Designing a minibinder against a helix-turn-helix protein from Chitinophaga

A phenylalanine on one of the target's helices offers a broad aromatic ring to any partner. The target is a helix-turn-helix protein from Chitinophaga, possibly one domain of it, and the binder is a three-helix miniprotein of 66 residues. All structures and binding outcomes here are computed, and none is measured.

Target sequence: MSNYMEELYIFAFNVTAAQNARGFSEMDLAAIMGVEVSYLNKILNARRQPGFRMIHRIAEALDMPAGELLSTIPPPEELQKFKESLIELHRKNLERKKQQAASKPRNSKTTRKNSTAAK

Starting binder sequence: ESEEELAEAYEELYRPELSEEENRALFLMHRIARDFRRFVRERGATEAERRAFNELIDLMLRILGQ

The binder's second and third helices surround that ring, the target's Phe52, and extend over its Pro65 to Ile73 stretch. The first helix and the loop after it lie near the target's N-terminal region and its Arg48 and Gln49. Each variant mutates the binder, beginning from the best design so far.

1. The first variant has tyrosine in place of Ala33 and arginine in place of Asn54, which rest against the target's Leu70 and Pro65, respectively. The change seems to hurt predicted binding badly, and the starting design stays. No reliable complex emerges, so the new contacts are unknown. A tyrosine may not fit where a methyl group sat, but the arginine could also be responsible.

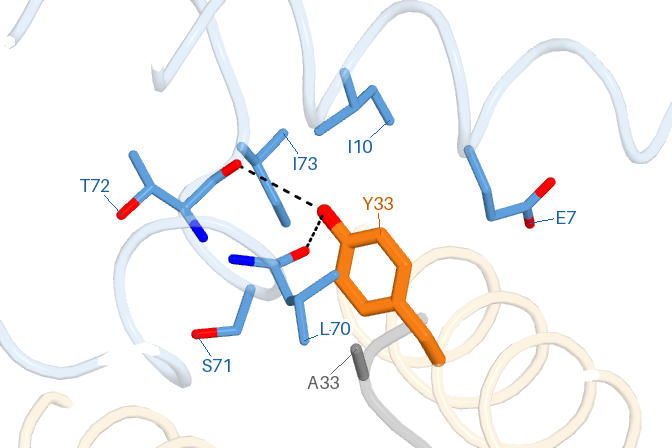
Tyrosine in place of Ala33 near the target's Glu7, Ile10 and Leu70, with the old side chain gray, the new one orange and target residues blue. The close-ups each come from a single predicted structure, whose polar contacts are dashed; a bond that most other predictions lack is treated as absent in the text.

2. Glutamate goes in place of Arg15, a loop residue close to the target's Arg48, and isoleucine in place of Leu61, which touches the target's Phe52, Ile55 and His56. Should the binder carry both, its affinity is predicted to rise, and both are carried forward. Glu15 forms a salt bridge with Arg48, while Ile61 keeps Phe52 and His56. Turning charge repulsion into attraction is a plausible reason, although the two mutations are not separated.

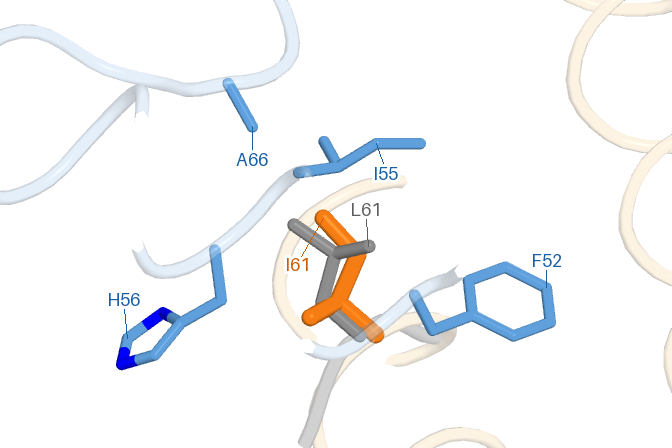
Isoleucine in place of Leu61, with the target's Phe52, Ile55 and His56.

3. Next comes tyrosine in place of Leu64, a third-helix residue lying against the target's Phe52. In the modelled complex this mutation enhances affinity, and it joins the best design so far. Tyr64 meets the same partner, probably with a better fit of ring against ring. The binder's Ala9 and Leu13 also gain contact with the target's Tyr4.

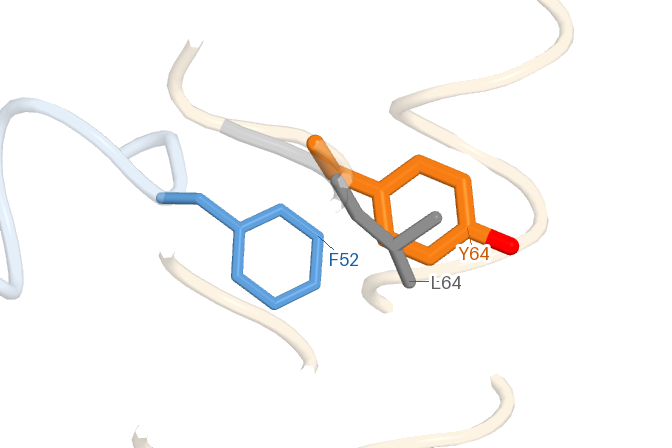
Tyrosine in place of Leu64, beside the target's Phe52.

4. This variant has glycine in place of Ala9, alanine in place of Asp35 and phenylalanine in place of Tyr64. Ala9 touches the target's Tyr4, Asp35 has no lasting partner, and Tyr64 meets the target's Phe52. It behaves in prediction much like the best design so far, which stays. Gly9 only grazes the target and Ala35 stays clear. Phe64 keeps Phe52, suggesting that the ring matters more than the hydroxyl.

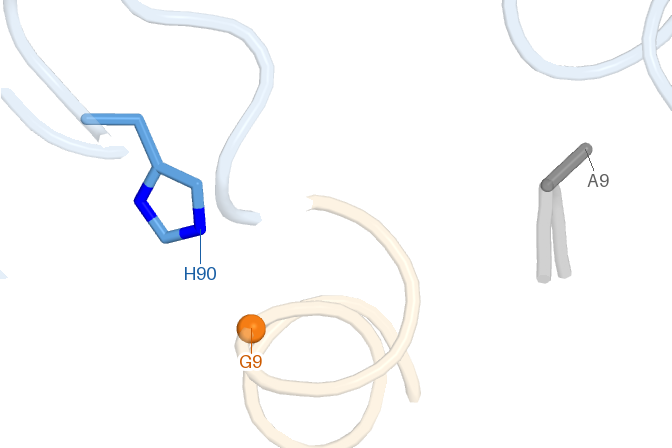
Glycine in place of Ala9 near the target's His90, with the old binder laid onto the new pose.

5. Arginine goes in place of Glu12, tyrosine in place of His30 and leucine in place of Ile61. Glu12 brushes the target's Asn3 to Met5, His30 touches its Glu7 and hydrogen-bonds to its Gln49, and Ile61 meets its Phe52 and His56. Put simply, the binder is predicted to stick less tightly, and the variant is dropped. Arg12 finds no stable partner, Tyr30 reaches further to the target's Tyr4, Pro50 and Leu70, and Leu61 regains its Ile55. The binder's Glu22 loses a hydrogen bond to the Phe52 backbone, but no single cause stands out.

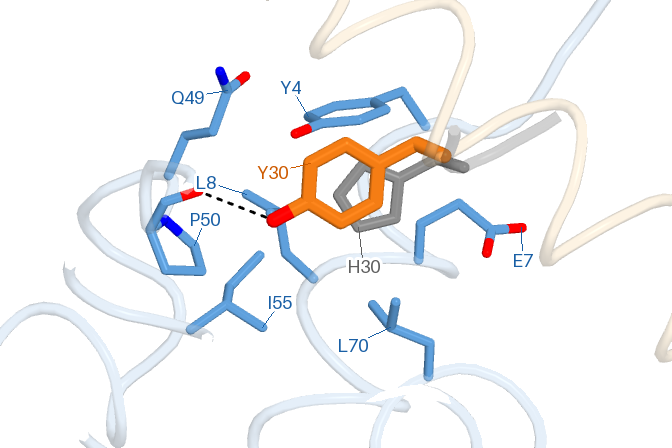
Tyrosine in place of His30, among the target's Tyr4, Glu7, Gln49, Pro50 and Leu70.

6. Aspartate goes in place of Glu1, which hydrogen-bonds to the target's Tyr4. Against the best design so far, computed binding is about equivalent, and the mutation is not kept. Asp1 has no consistent target contact. A hydrogen bond from a mobile chain end is probably worth little.

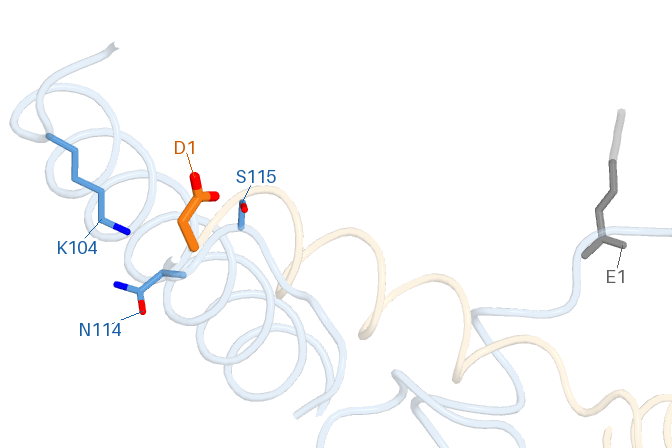
Aspartate in place of Glu1, with the target's Lys104, Asn114 and Ser115 and the old binder laid onto the new pose.

7. Here we have alanine in place of Glu1, phenylalanine in place of Leu6 and aspartate in place of His30. The first two reach the target's Tyr4, Leu6 only faintly, while His30 meets its Glu7 and Gln49. The change seems to do little to predicted binding and is set aside. The binder shifts, Ala1 and Phe6 hold no target contact, and Asp30 sits near the like-charged Glu7. The contacts do not explain why this is tolerated.

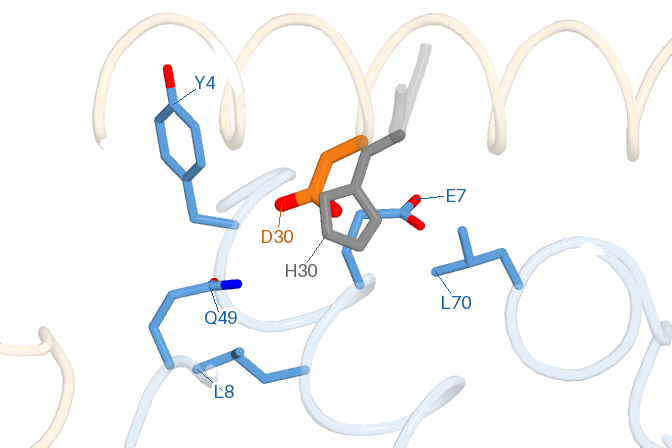
Aspartate in place of His30, near the target's Glu7 and Gln49.

8. Tryptophan goes in place of Ala9 and glutamine in place of Leu13. Both old residues touch the target's Tyr4, and Leu13 also meets its Leu8 and Gln49. Should the binder carry this pair, its affinity is expected to hold roughly steady, so neither is kept. Trp9 lies against the target's His90, while Gln13 touches its Met5 and Arg47 and hydrogen-bonds to its Ala46 backbone. The first helix apparently can trade partners at little cost.

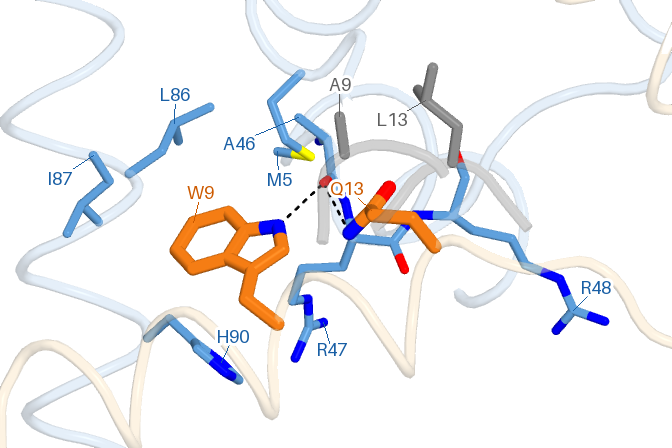
Glutamine in place of Leu13 and tryptophan in place of Ala9, near the target's Met5, Ala46, Arg47 and His90, with the old binder laid onto the new pose.

9. Now take tyrosine in place of Ile61, which sits against the target's Phe52 and His56. For the modelled complex this is an affinity-neutral change, and isoleucine stays. Tyr61 adds the target's Arg53, but the binder shifts and its Ala9 and Leu13 leave the target's Tyr4. Gains and losses may cancel.

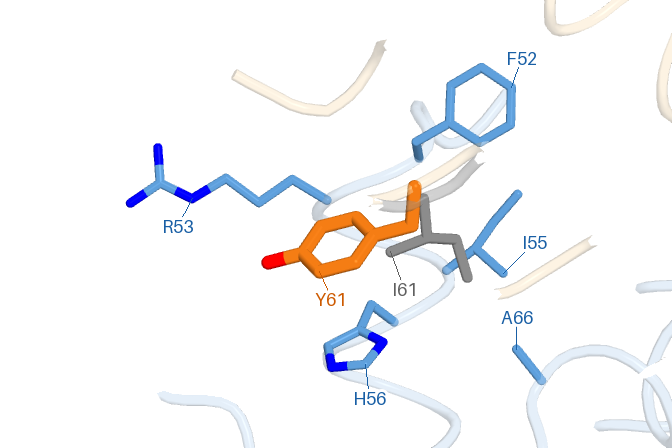
Tyrosine in place of Ile61, with the target's Phe52, Arg53 and His56.

10. This variant has only glycine in place of Ala9, the neighbor of the target's Tyr4. It behaves as a roughly equivalent binder in prediction and is not adopted. Gly9 just skims the target's His90. The alanine's methyl group seems to contribute little.

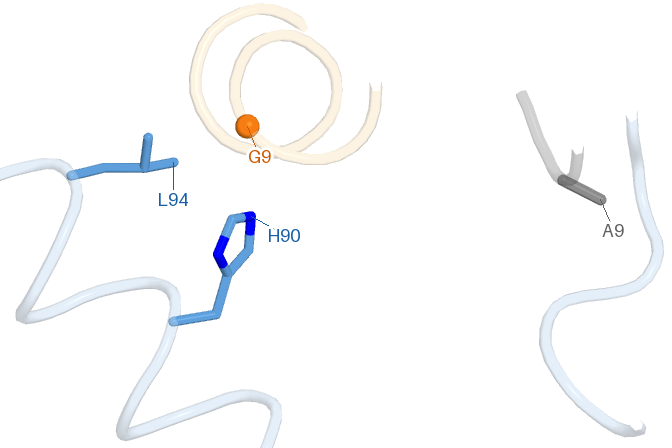
Glycine in place of Ala9, with the target's His90 and Leu94 and the old binder laid onto the new pose.

11. Tyrosine goes in place of Asn54, which touches the target's Pro65 and Gly67. Put simply, the binder is predicted to stick about as before, and asparagine stays. Tyr54 keeps both partners and adds the target's Glu68. The binder also shifts and loses first-helix contacts with the target's Tyr4, perhaps offsetting the added surface.

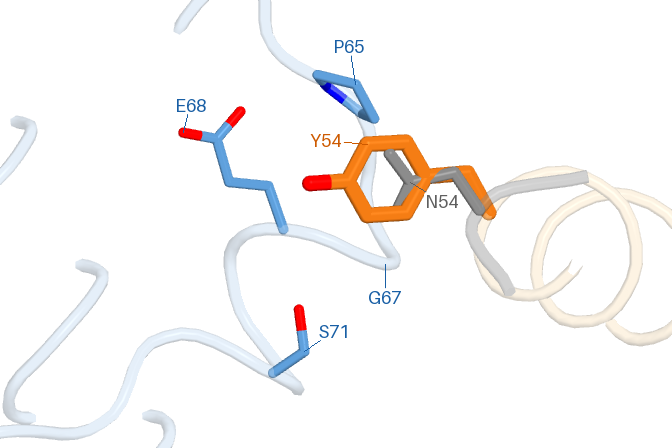
Tyrosine in place of Asn54, against the target's Pro65, Gly67 and Glu68.

12. This variant has valine in place of Leu6, methionine in place of Phe27 and valine in place of Ile57. Leu6 grazes the target's Tyr4, Phe27 rests against it, and Ile57 covers the target's Ala66, Gly67 and Leu70. Computed binding is comparable to that of the best design so far, which stays. Val6 makes no lasting contact, while Met27 and Val57 keep the old partners. Nonpolar character may matter more here than exact shape.

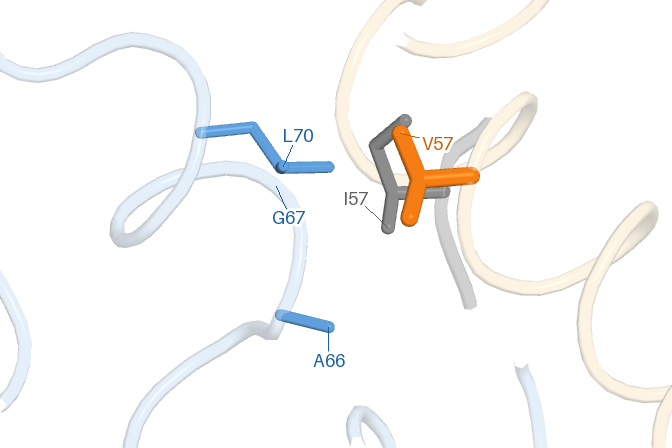
Valine in place of Ile57, over the target's Ala66, Gly67 and Leu70.

13. Arginine goes in place of Glu12, leucine in place of Ala25 and tyrosine in place of His30. Glu12 brushes the target's N-terminal region, Ala25 touches its Phe52, and His30 meets its Glu7 and Gln49. The change seems to hurt predicted binding and is discarded. Arg12 again lacks a partner, Leu25 stays on Phe52, and Tyr30 adds the target's Leu8 and Leu70 but makes no hydrogen bond to Gln49. Variant 5 shares Arg12 and Tyr30, so suspicion falls on one or both.

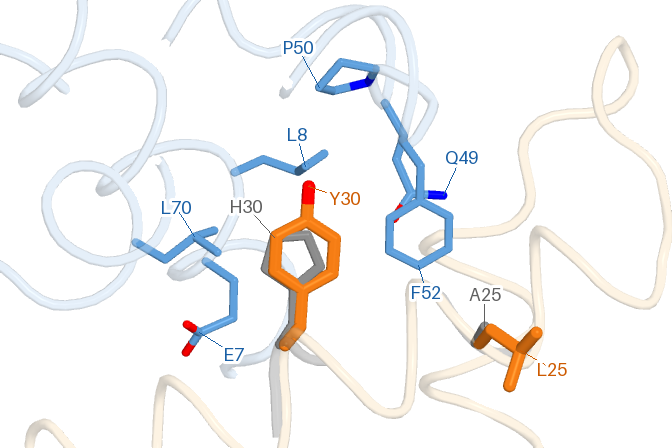
Tyrosine in place of His30 and leucine in place of Ala25, with the target's Glu7, Leu8, Gln49, Phe52 and Leu70.

14. Leucine goes in place of Glu12, which lightly touches the target's Asn3, Tyr4 and Met5. Should the binder carry it, predicted affinity holds about level, and glutamate stays. Leu12 settles against Met5. The negative charge thus seems dispensable, although a positive one could still be harmful.

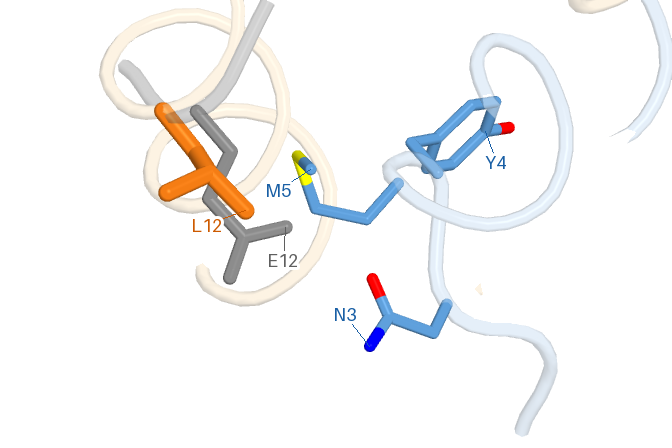
Leucine in place of Glu12, near the target's Asn3, Tyr4 and Met5.

15. This variant has glycine in place of Ala9, valine in place of Arg31 and tyrosine in place of Asn54. Ala9 and Arg31 touch the target's Tyr4, and Asn54 its Pro65 and Gly67. In the modelled complex the combination enhances affinity, and all three are carried forward. Gly9 skims the target's Ser2 and Tyr4, Val31 stays against Tyr4, and Tyr54 adds the target's Glu68. Gly9 and Tyr54 are each neutral alone, so the gain may come from a compact nonpolar valine beside the Tyr4 ring or from the mutations acting together.

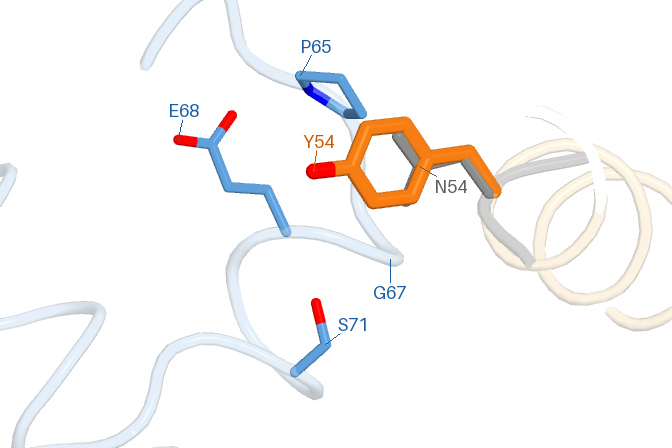
Tyrosine in place of Asn54, with the target's Pro65, Gly67, Glu68 and Ser71.

16. Glutamate goes in place of Leu26, a second-helix residue nestled against the target's Gln49, Gly51 and Phe52. The variant behaves in prediction as a severely compromised binder and is dropped. Glu26 hydrogen-bonds to Gln49 and the Phe52 backbone, but the binder's Leu13 and Glu15 lose their hydrogen bonds to Gln49. The new bonds probably cannot repay the cost of taking a charge out of water and giving up the leucine's nonpolar fit.

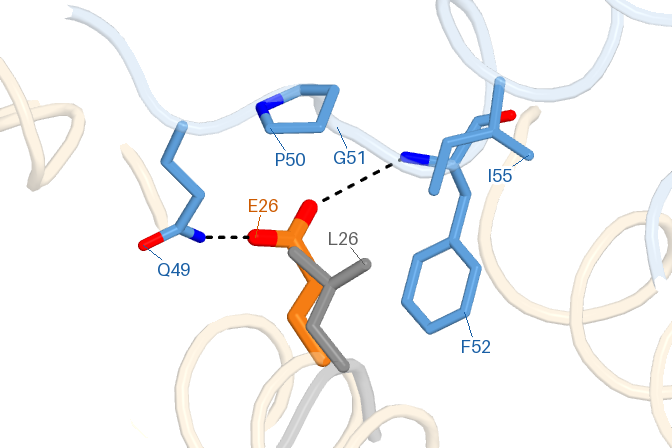
Glutamate in place of Leu26, among the target's Gln49, Gly51 and Phe52.

The best design overall is variant 15, which differs from the start by Gly9, Glu15, Val31, Tyr54, Ile61 and Tyr64. It is predicted to bind far better than the starting design, with a confidently modelled interface.

Final binder sequence: ESEEELAEGYEELYEPELSEEENRALFLMHVIARDFRRFVRERGATEAERRAFYELIDLMIRIYGQ

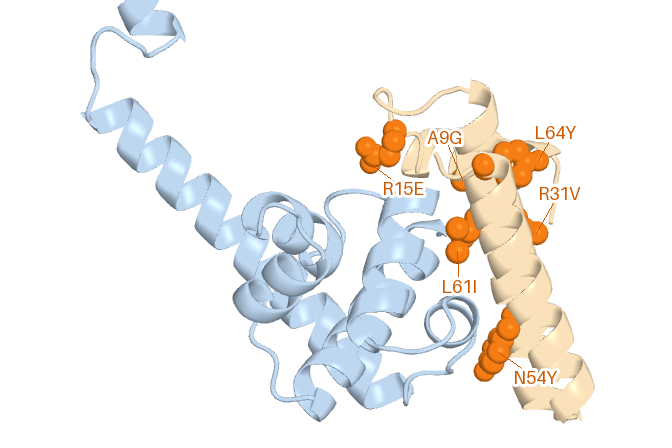
The final complex, with the target pale blue, the binder pale orange and the side chains that differ from the start as orange spheres.

The predictions favor a largely nonpolar cradle for the target's Phe52, built from the binder's Ala25, Leu26, Met29, Met60 and Ile61, with an aromatic ring at position 64. They also favor an acidic residue at binder position 15, opposite the target's Arg48, although that mutation is tested only in company.

Along the target's Pro65 to Ile73 stretch, the favored design places Phe36, Val40, Phe53, Tyr54 and Ile57, while its Arg37 forms a salt bridge with the target's Glu7. Of these, only positions 54 and 57 are varied. Nonpolar side chains at binder positions 27 and 31 appear to suit the target's Tyr4, and positions 1, 6 and 9 tolerate varied residues.

The predictions argue most clearly against glutamate at binder position 26. They also disfavor Tyr33 together with Arg54, and Arg12 together with Tyr30, without showing which member of each pair is at fault. Extra contacts alone do not reliably improve predicted binding to this target.